Substitutions in a nanobody against a Clostridium UTRA domain

The target is a UTRA domain-containing protein from Clostridium: MYKINRLRLVDGEAVANEVVYIPCEYCGFVTRDDLEGSLFKLLEEKGHIIESTESSLAAVIMDDELKDLFNVDKQVPLLKSHNTALNSEGEIIYVEDAIYRSDKYILEINISKREGKLK

The starting nanobody, numbered sequentially like the target: QVQLQESGGGLVQAGGSLRLSCAASGRTFDIATMGWFRQAPGKEREFVATILWINGRTYYTDSVKGRFTISRDNAKNTVYLQMNSLKPDDTAVYYCAADDDEGYVSISAVLYDYWGQGTQVTVSS

Predicted starting complex, target first:
């Protein structure tokens, strides 16, 4: 898979680190607008049908690497998300890892699926 | 509408120093980030360093931290890459890149819209 790593900024300050892993055949076609839009729709248009997503969200404590990444020298509240998109055969279509400064960034989550089962 | 011109490449002995320049022209008011990528023969283009235009904050790949310094001259719309303690592994074509998205610093080359033509840096042992 191809890795796309970026830092989200608010007023020039890093507030999130977002890392996406996508199938390598899309390396030449992925644009900034694709990443800000519906990644599901892009992958579906390329023939990758997402059957399910597995997601987790957890609070994490800032370590020295995260202090450097966010350019801070104190503890700030962090949220870590991990998202995996799967096809009907259980193959991973994409993975997203993200860490957010929750003191500077509001993470908005919209849940519209009917199923609430857990593994 | 942004044109980037690199200069300062060349041949240098291991342990030496070299300074690259990248001058931006055209619609430079929209530039949010400028930075450097490099590509060794047979390898993918990799992130080296970037600088935010609004506040001068810098970001580096781990292999160059402590050896390379990116800086800017806002009056000239120019960024510099000071490369110290050069190693043969630093041999590559160095590309200047620019992006107008104030919302992100991209470590991935695919997200940069503007590129220079590249300047060769060769580090001999």
């Amino acid at each position: 898979m191809y890795k796309i790593n970026r830092l989200r900024l608010v007023d020039g300050e890093a507030v999130a680190n977002e890392v996406v892993y996508i199938p390598c055949e899309y390396c030449g076609f992925v644009t900034r607008d694709d990443l800000e839009g519906s990644l599901f729709k892009l992958l579906e248009e390329k023939g990758h049908i997402i059957e399910s997503t597995e997601s987790s969200l957890a609070a994490v404590i800032m370590d020295d690497e995260l202090k450097d990444l966010f350019n801070v020298d104190k503890q700030v509240p962090l949220l870590k998300s991990h998202n995996t998109a799967l096809n009907s055969e259980g193959e991973i279509i994409y993975v997203e890892d993200a860490i957010y400064r929750s003191d500077k960034y509001i993470l908005e989550i919209n849940i519209s699926k009917r199923e609430g089962k857990l593994k | 509408q942004v044109q980037l011109q690199e200069s300062g490449g060349g041949l240098v002995q291991a342990g030496g120093s070299l300074r690259l320049s990248c001058a931006a022209s055209g619609r430079t008011f929209d530039i949010a980030t400028m930075g450097w990528f490099r590509q060794a023969p047979g390898k993918e283009r990799e992130f080296v360093a970037t600088i935010l235009w609004i506040n001068g904050r810098t970001y580096y790949t781990d292999s160059v931290k402590g050896r390379f310094t990116i800086s800017r001259d806002n009056a000239k719309n120019t960024v510099y890459l000071q490369m110290n303690s050069l190693k043969p592994d630093d041999t590559a074509v160095y590309y200047c890149a620019a992006d107008d998205d104030e919302g992100y610093v991209s470590i991935s080359a695919v997200l940069y819209d503007y590129w220079g033509q590249g300047t060769q840096v060769t580090v001999s042992s």

All structures and binding effects here are predictions, and none comes from an experiment.

Mutant 1. We begin with the binder carrying Leu52Trp and Asp100Glu, which is predicted to underperform the starting design. In CDR2, Leu52 rests against the target's Leu9 and Gly12, while Asp100 in CDR3 forms a salt bridge with the target's Arg32. The mutant cannot be placed reliably, so crowding by tryptophan is only a guess.

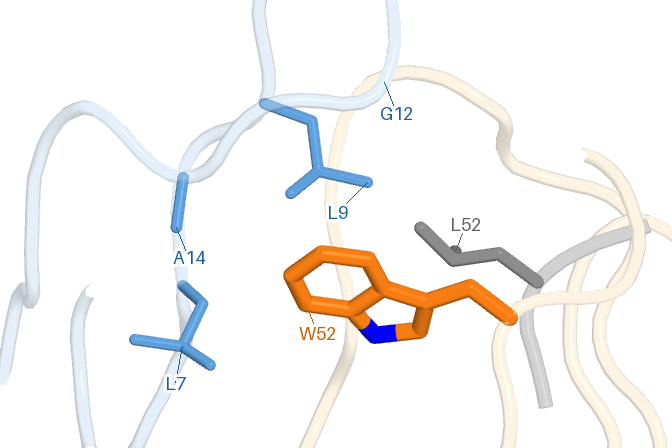
Leu52Trp near target Leu9 and Gly12, with the old side chain gray, the new one orange and target residues blue. Here and below, any dashes link polar atoms that lie close in one sampled model; some don't hold up in repeat predictions, and the text doesn't count them.

Mutant 2. Tyr104Thr with Val110Leu: a worse binder, by prediction. In CDR3, Tyr104 lies along the target's strand from Arg6 to Arg8 and hydrogen-bonds to Arg8 and Glu18; Val110 touches target Tyr2 and Ile4. Again no dependable structure emerges, and we cannot say which substitution is responsible.

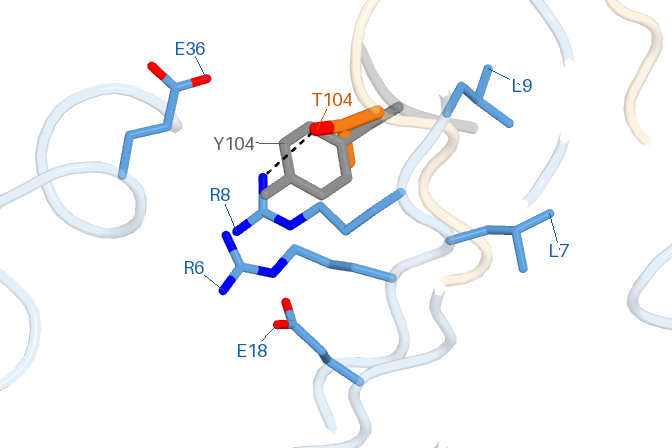
Tyr104Thr beside target Arg6, Leu7, Arg8 and Glu18.

Mutant 3. On this prediction, Tyr59Gln with Asp99Tyr would make binding far weaker. Tyr59 in CDR2 covers target Leu7, and Asp99 in CDR3 pairs with target Arg32. The new arrangement is uncertain, but giving up both an aromatic surface and a complementary charge is plausibly costly.

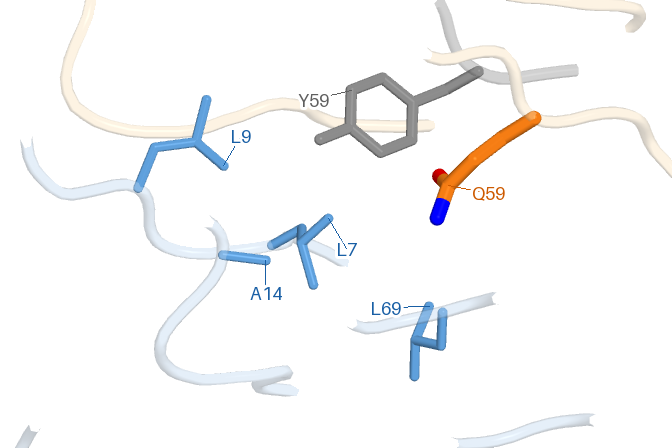
Tyr59Gln near target Leu7 and Leu69.

Mutant 4. The Glu102Asp variant engages the target about as strongly as the running best in the model. Either acid at this CDR3 position only grazes target Leu9, so side-chain length probably matters little. We stay with the starting design.

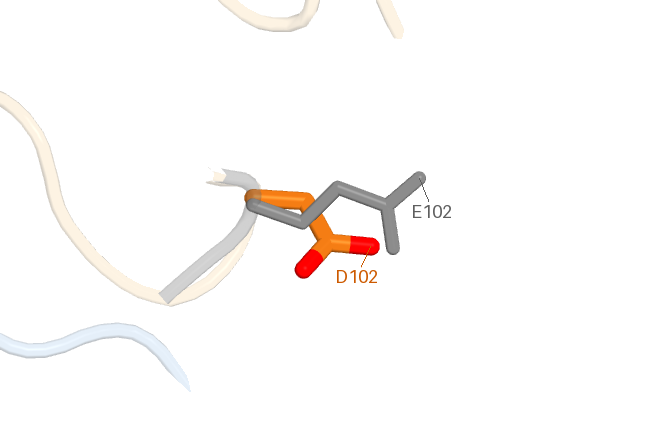
Glu102Asp, with no target residue close enough to draw.

Mutant 5. For Ser106Asn with Asp113Glu, both in CDR3, the predicted standing is ahead of the running best. Position 106 still just brushes target Asn5 and Arg6, and position 113 keeps its salt bridge to target Arg32. Elsewhere, binder Leu111 gains contact with Arg6 and binder Asp101 stops packing against Arg32. These shifts do not clearly explain the gain. Both substitutions carry forward.

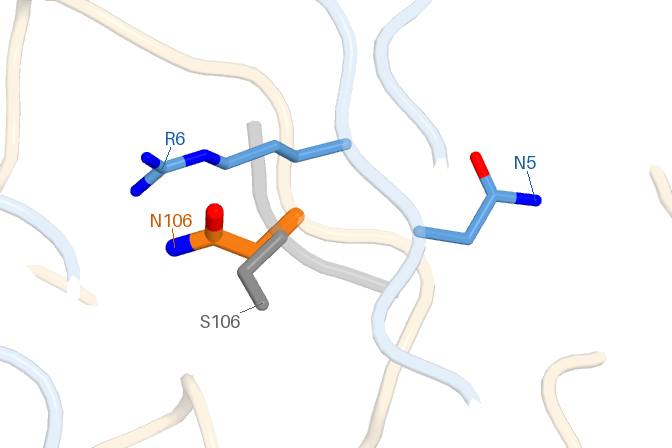
Ser106Asn beside target Asn5 and Arg6.

Mutant 6. Next, Tyr59Trp with Tyr104Asn, which improves predicted affinity. Where Tyr59 touches only target Leu7, tryptophan also reaches Leu69 and Asn71 and hydrogen-bonds to the Leu69 backbone. Asn104 gives up packing on target Leu7 and Arg8, but keeps Arg6 and hydrogen-bonds to Arg8. Binder Ile107 now meets Leu7 too. The broader ring may help, though its share is not isolated. This pair joins the running best.

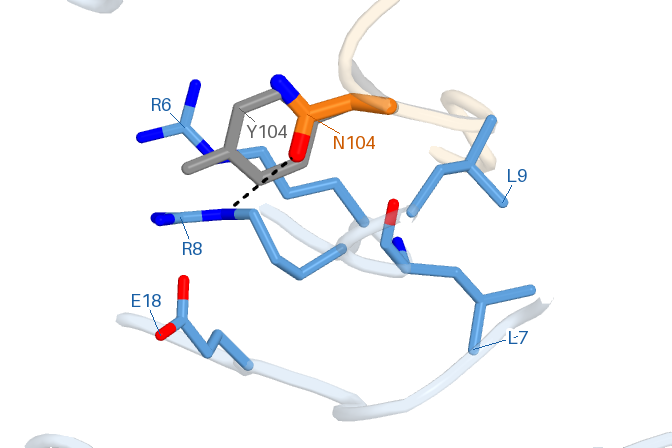
Tyr104Asn beside target Arg6, Leu7 and Arg8.

Mutant 7. Here the binder carries Val110Asn and Leu111Ile, and is predicted to fall far below the running best. Asn110 keeps target Tyr2 and adds a hydrogen bond to it, but trades Leu35 for Gly28. Ile111 keeps target Leu35 and finds Val30, yet loses Ile4, Arg6 and a backbone hydrogen bond to Arg32. CDR2 also lets go of target Gly12. This largely hydrophobic patch may suit neither a polar amide nor isoleucine's earlier branching.

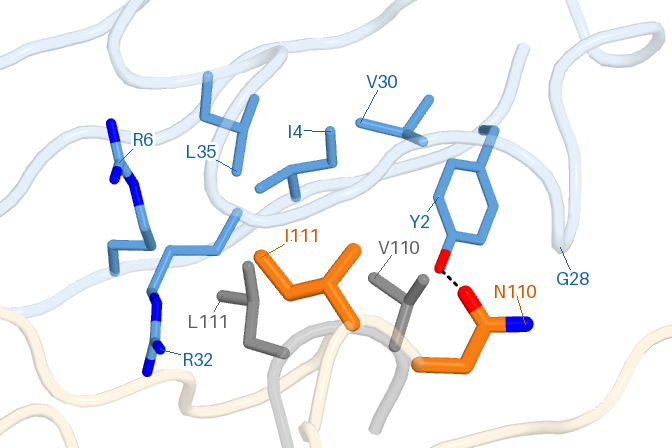
Leu111Ile and Val110Asn among target Tyr2, Ile4, Arg6, Val30, Arg32 and Leu35.

Mutant 8. Asp99Glu: a worse binder in the calculation. The salt bridge to target Arg32 survives, but that arginine loses its hydrogen bond with the binder's Leu111 backbone and its packing with Glu113, while gaining packing with Asp101. The longer acid may disturb how these residues share Arg32.

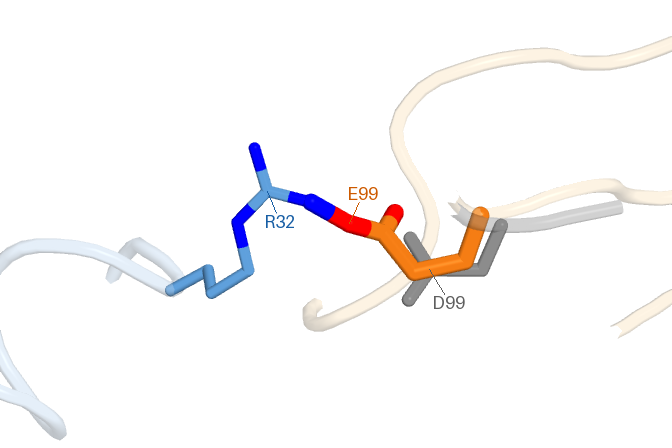
Asp99Glu beside target Arg32.

Mutant 9. Asn104Tyr with Ser108Thr would, on this prediction, make binding stronger. The restored tyrosine packs against target Arg8 as well as Arg6 and retains the Arg8 hydrogen bond. Thr108 in CDR3 holds target Ile4 and the Asn5 backbone, but drops serine's bond to Lys3. Some binder contacts with Leu7 and Arg32 also go. An aromatic face suits arginine, though threonine could equally contribute. We keep both.

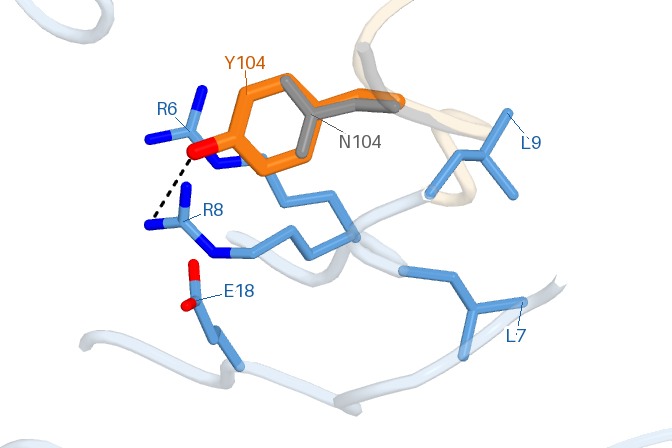
Asn104Tyr beside target Arg6 and Arg8.

Mutant 10. The Asn55Asp variant is modelled as engaging the target less strongly than the running best. Asn55 in CDR2 hydrogen-bonds to the backbone of target Gly12, in a loop; aspartate makes no lasting contact. Binder Arg57 picks up a bond to Gly12, but Leu52 loses touch with it. The likely reason is that an amide can donate to a backbone carbonyl, whereas a carboxylate cannot.

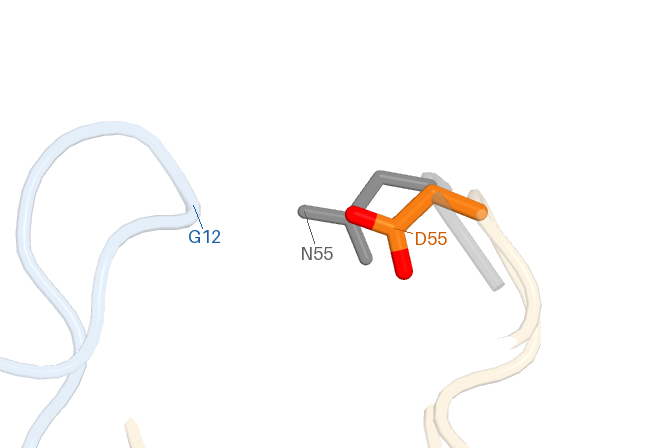
Asn55Asp beside target Gly12.

Mutant 11. For Leu52Lys with Glu102Asp, the predicted standing is far behind the running best. Lysine keeps target Leu9 but loses Gly12, and position 102 remains peripheral. Since Glu102Asp alone was neutral earlier, suspicion falls on lysine, probably for bringing a charge against a nonpolar surface.

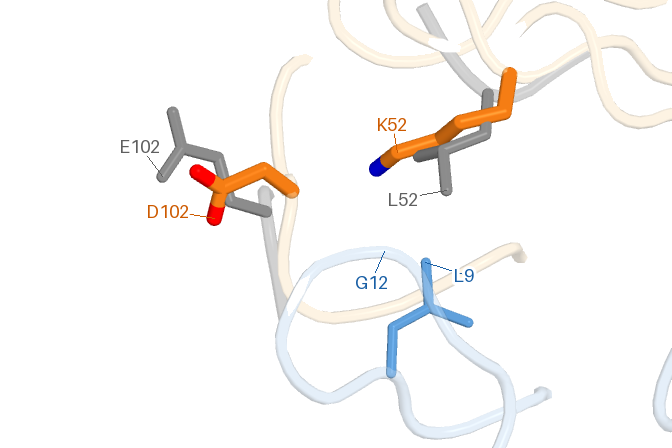
Leu52Lys and Glu102Asp with target Leu9 and Gly12.

Mutant 12. Now Gly103Tyr, which leaves predicted affinity about as it is. This CDR3 position hydrogen-bonds to target Leu9, backbone to backbone, with either residue. The ring finds no partner, and glycine stays.

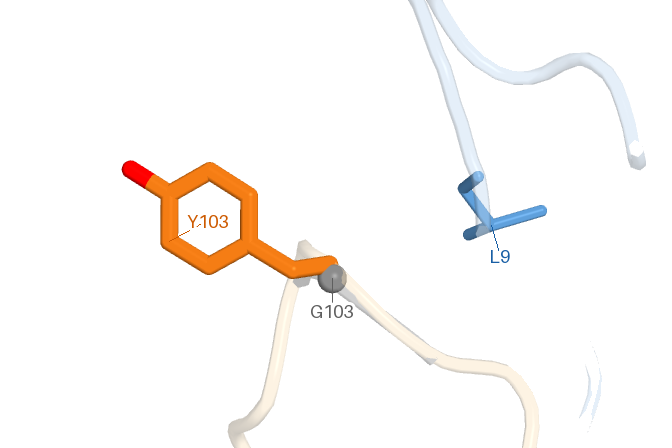
Gly103Tyr beside target Leu9.

Mutant 13. This binder carries Ile107Phe, and is predicted to outperform the running best. Isoleucine, in CDR3, contacts only target Asn5. Phenylalanine preserves that packing and the backbone hydrogen bond, and extends to Arg6, Leu7 and Leu69. Bridging strand and helix with a nonpolar ring apparently outweighs the loss of a backbone bond between binder Thr108 and Asn5. Phe107 carries forward.

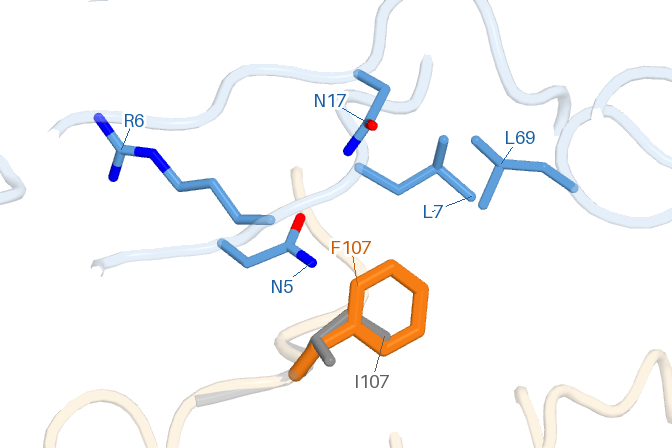
Ile107Phe among target Asn5, Arg6, Leu7 and Leu69.

Mutant 14. Phe107Tyr: a worse predicted binder. Tyrosine holds target Asn5 but loses Arg6, Leu7 and Leu69, although binder Asn106 now leans on Arg6. The added hydroxyl may be too polar or too bulky to sit against those leucines.

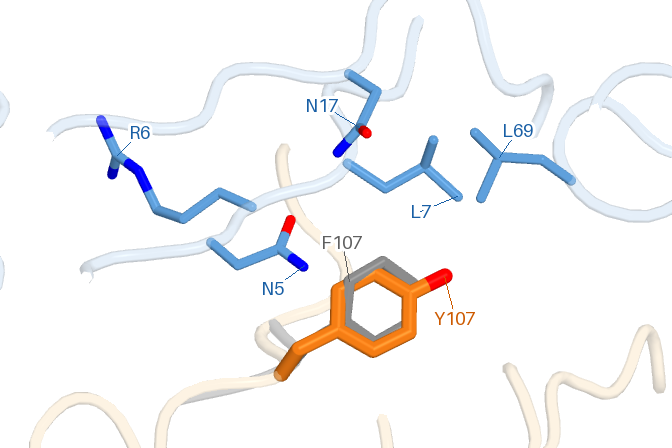
Phe107Tyr near target Asn5, Arg6, Leu7 and Leu69.

Mutant 15. On this prediction, Gly103Tyr, now alongside Phe107, would make binding little different. The backbone bond to target Leu9 persists. Binder Tyr104 gains contacts with target Leu7 and Glu18, to no evident benefit, and glycine again stays.

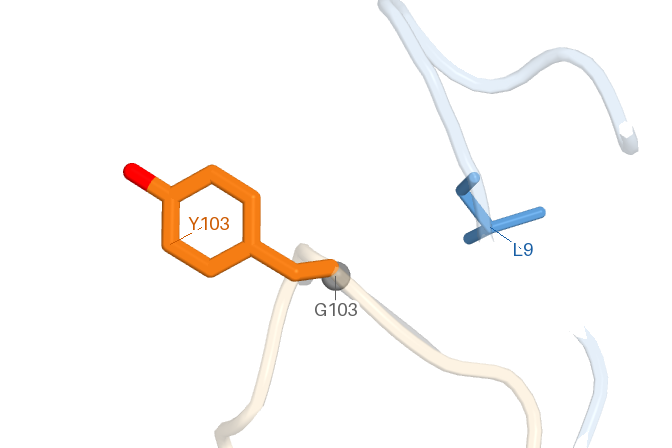
Gly103Tyr next to target Leu9.

Mutant 16. The variant with Trp59Tyr and Glu113Asp is expected to engage the target about as strongly as the running best. Tyrosine keeps target Leu7, loses Leu69 and replaces packing on Asn71 with a hydrogen bond. Asp113 still pairs with target Arg32. These reversions are not adopted, but they caution us against calling either Trp59 or Glu113 essential.

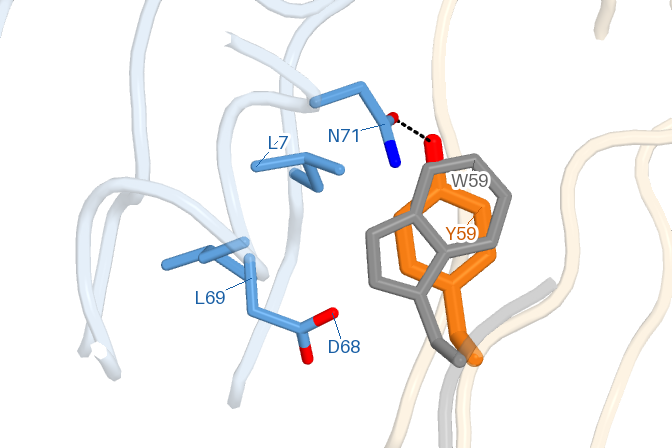
Trp59Tyr among target Leu7, Leu69 and Asn71.

The best design overall is mutant 13, carrying Tyr59Trp, Ser106Asn, Ile107Phe, Ser108Thr and Asp113Glu. It is predicted to bind far better than the start, with moderate confidence in the interface.

Its sequence: QVQLQESGGGLVQAGGSLRLSCAASGRTFDIATMGWFRQAPGKEREFVATILWINGRTWYTDSVKGRFTISRDNAKNTVYLQMNSLKPDDTAVYYCAADDDEGYVNFTAVLYEYWGQGTQVTVSS

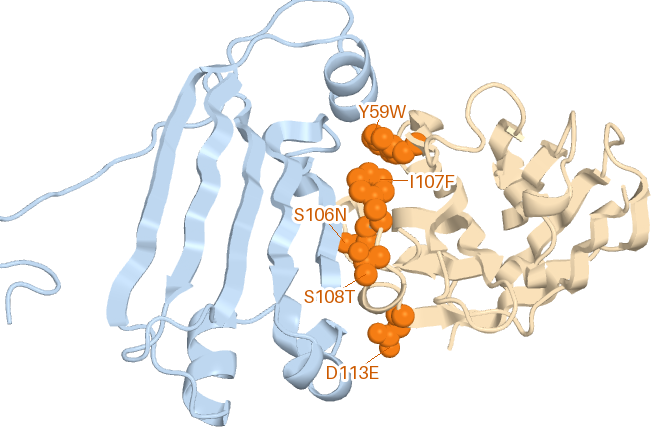
The final complex, with the target pale blue, the binder pale orange and side chains that differ from the start as orange spheres.

So what does this target want? The predictions favor a CDR3 that runs along the target's strand from Asn5 to Leu9, with backbone hydrogen bonds from binder positions 103, 105 and 107. Phenylalanine at 107 is the clearest individual gain, reaching target Leu7 and Leu69. The preferred design also has tyrosine at 104 against target Arg6 and Arg8, threonine at 108 by Ile4, and nonpolar Val110 and Leu111 over the patch around Tyr2, Ile4 and Leu35. Acids at 99, 100 and 113 meet target Arg32, with aspartate preferred at 99.

In CDR2, the predictions favor leucine at 52 and asparagine at 55 beside target Gly12, and either tryptophan or tyrosine at 59 over Leu7. They argue against charge at 52, aspartate at 55, a ring hydroxyl at 107, and the combination of Asn110 with Ile111. The side chains tried at 102 and 103 make little predicted difference.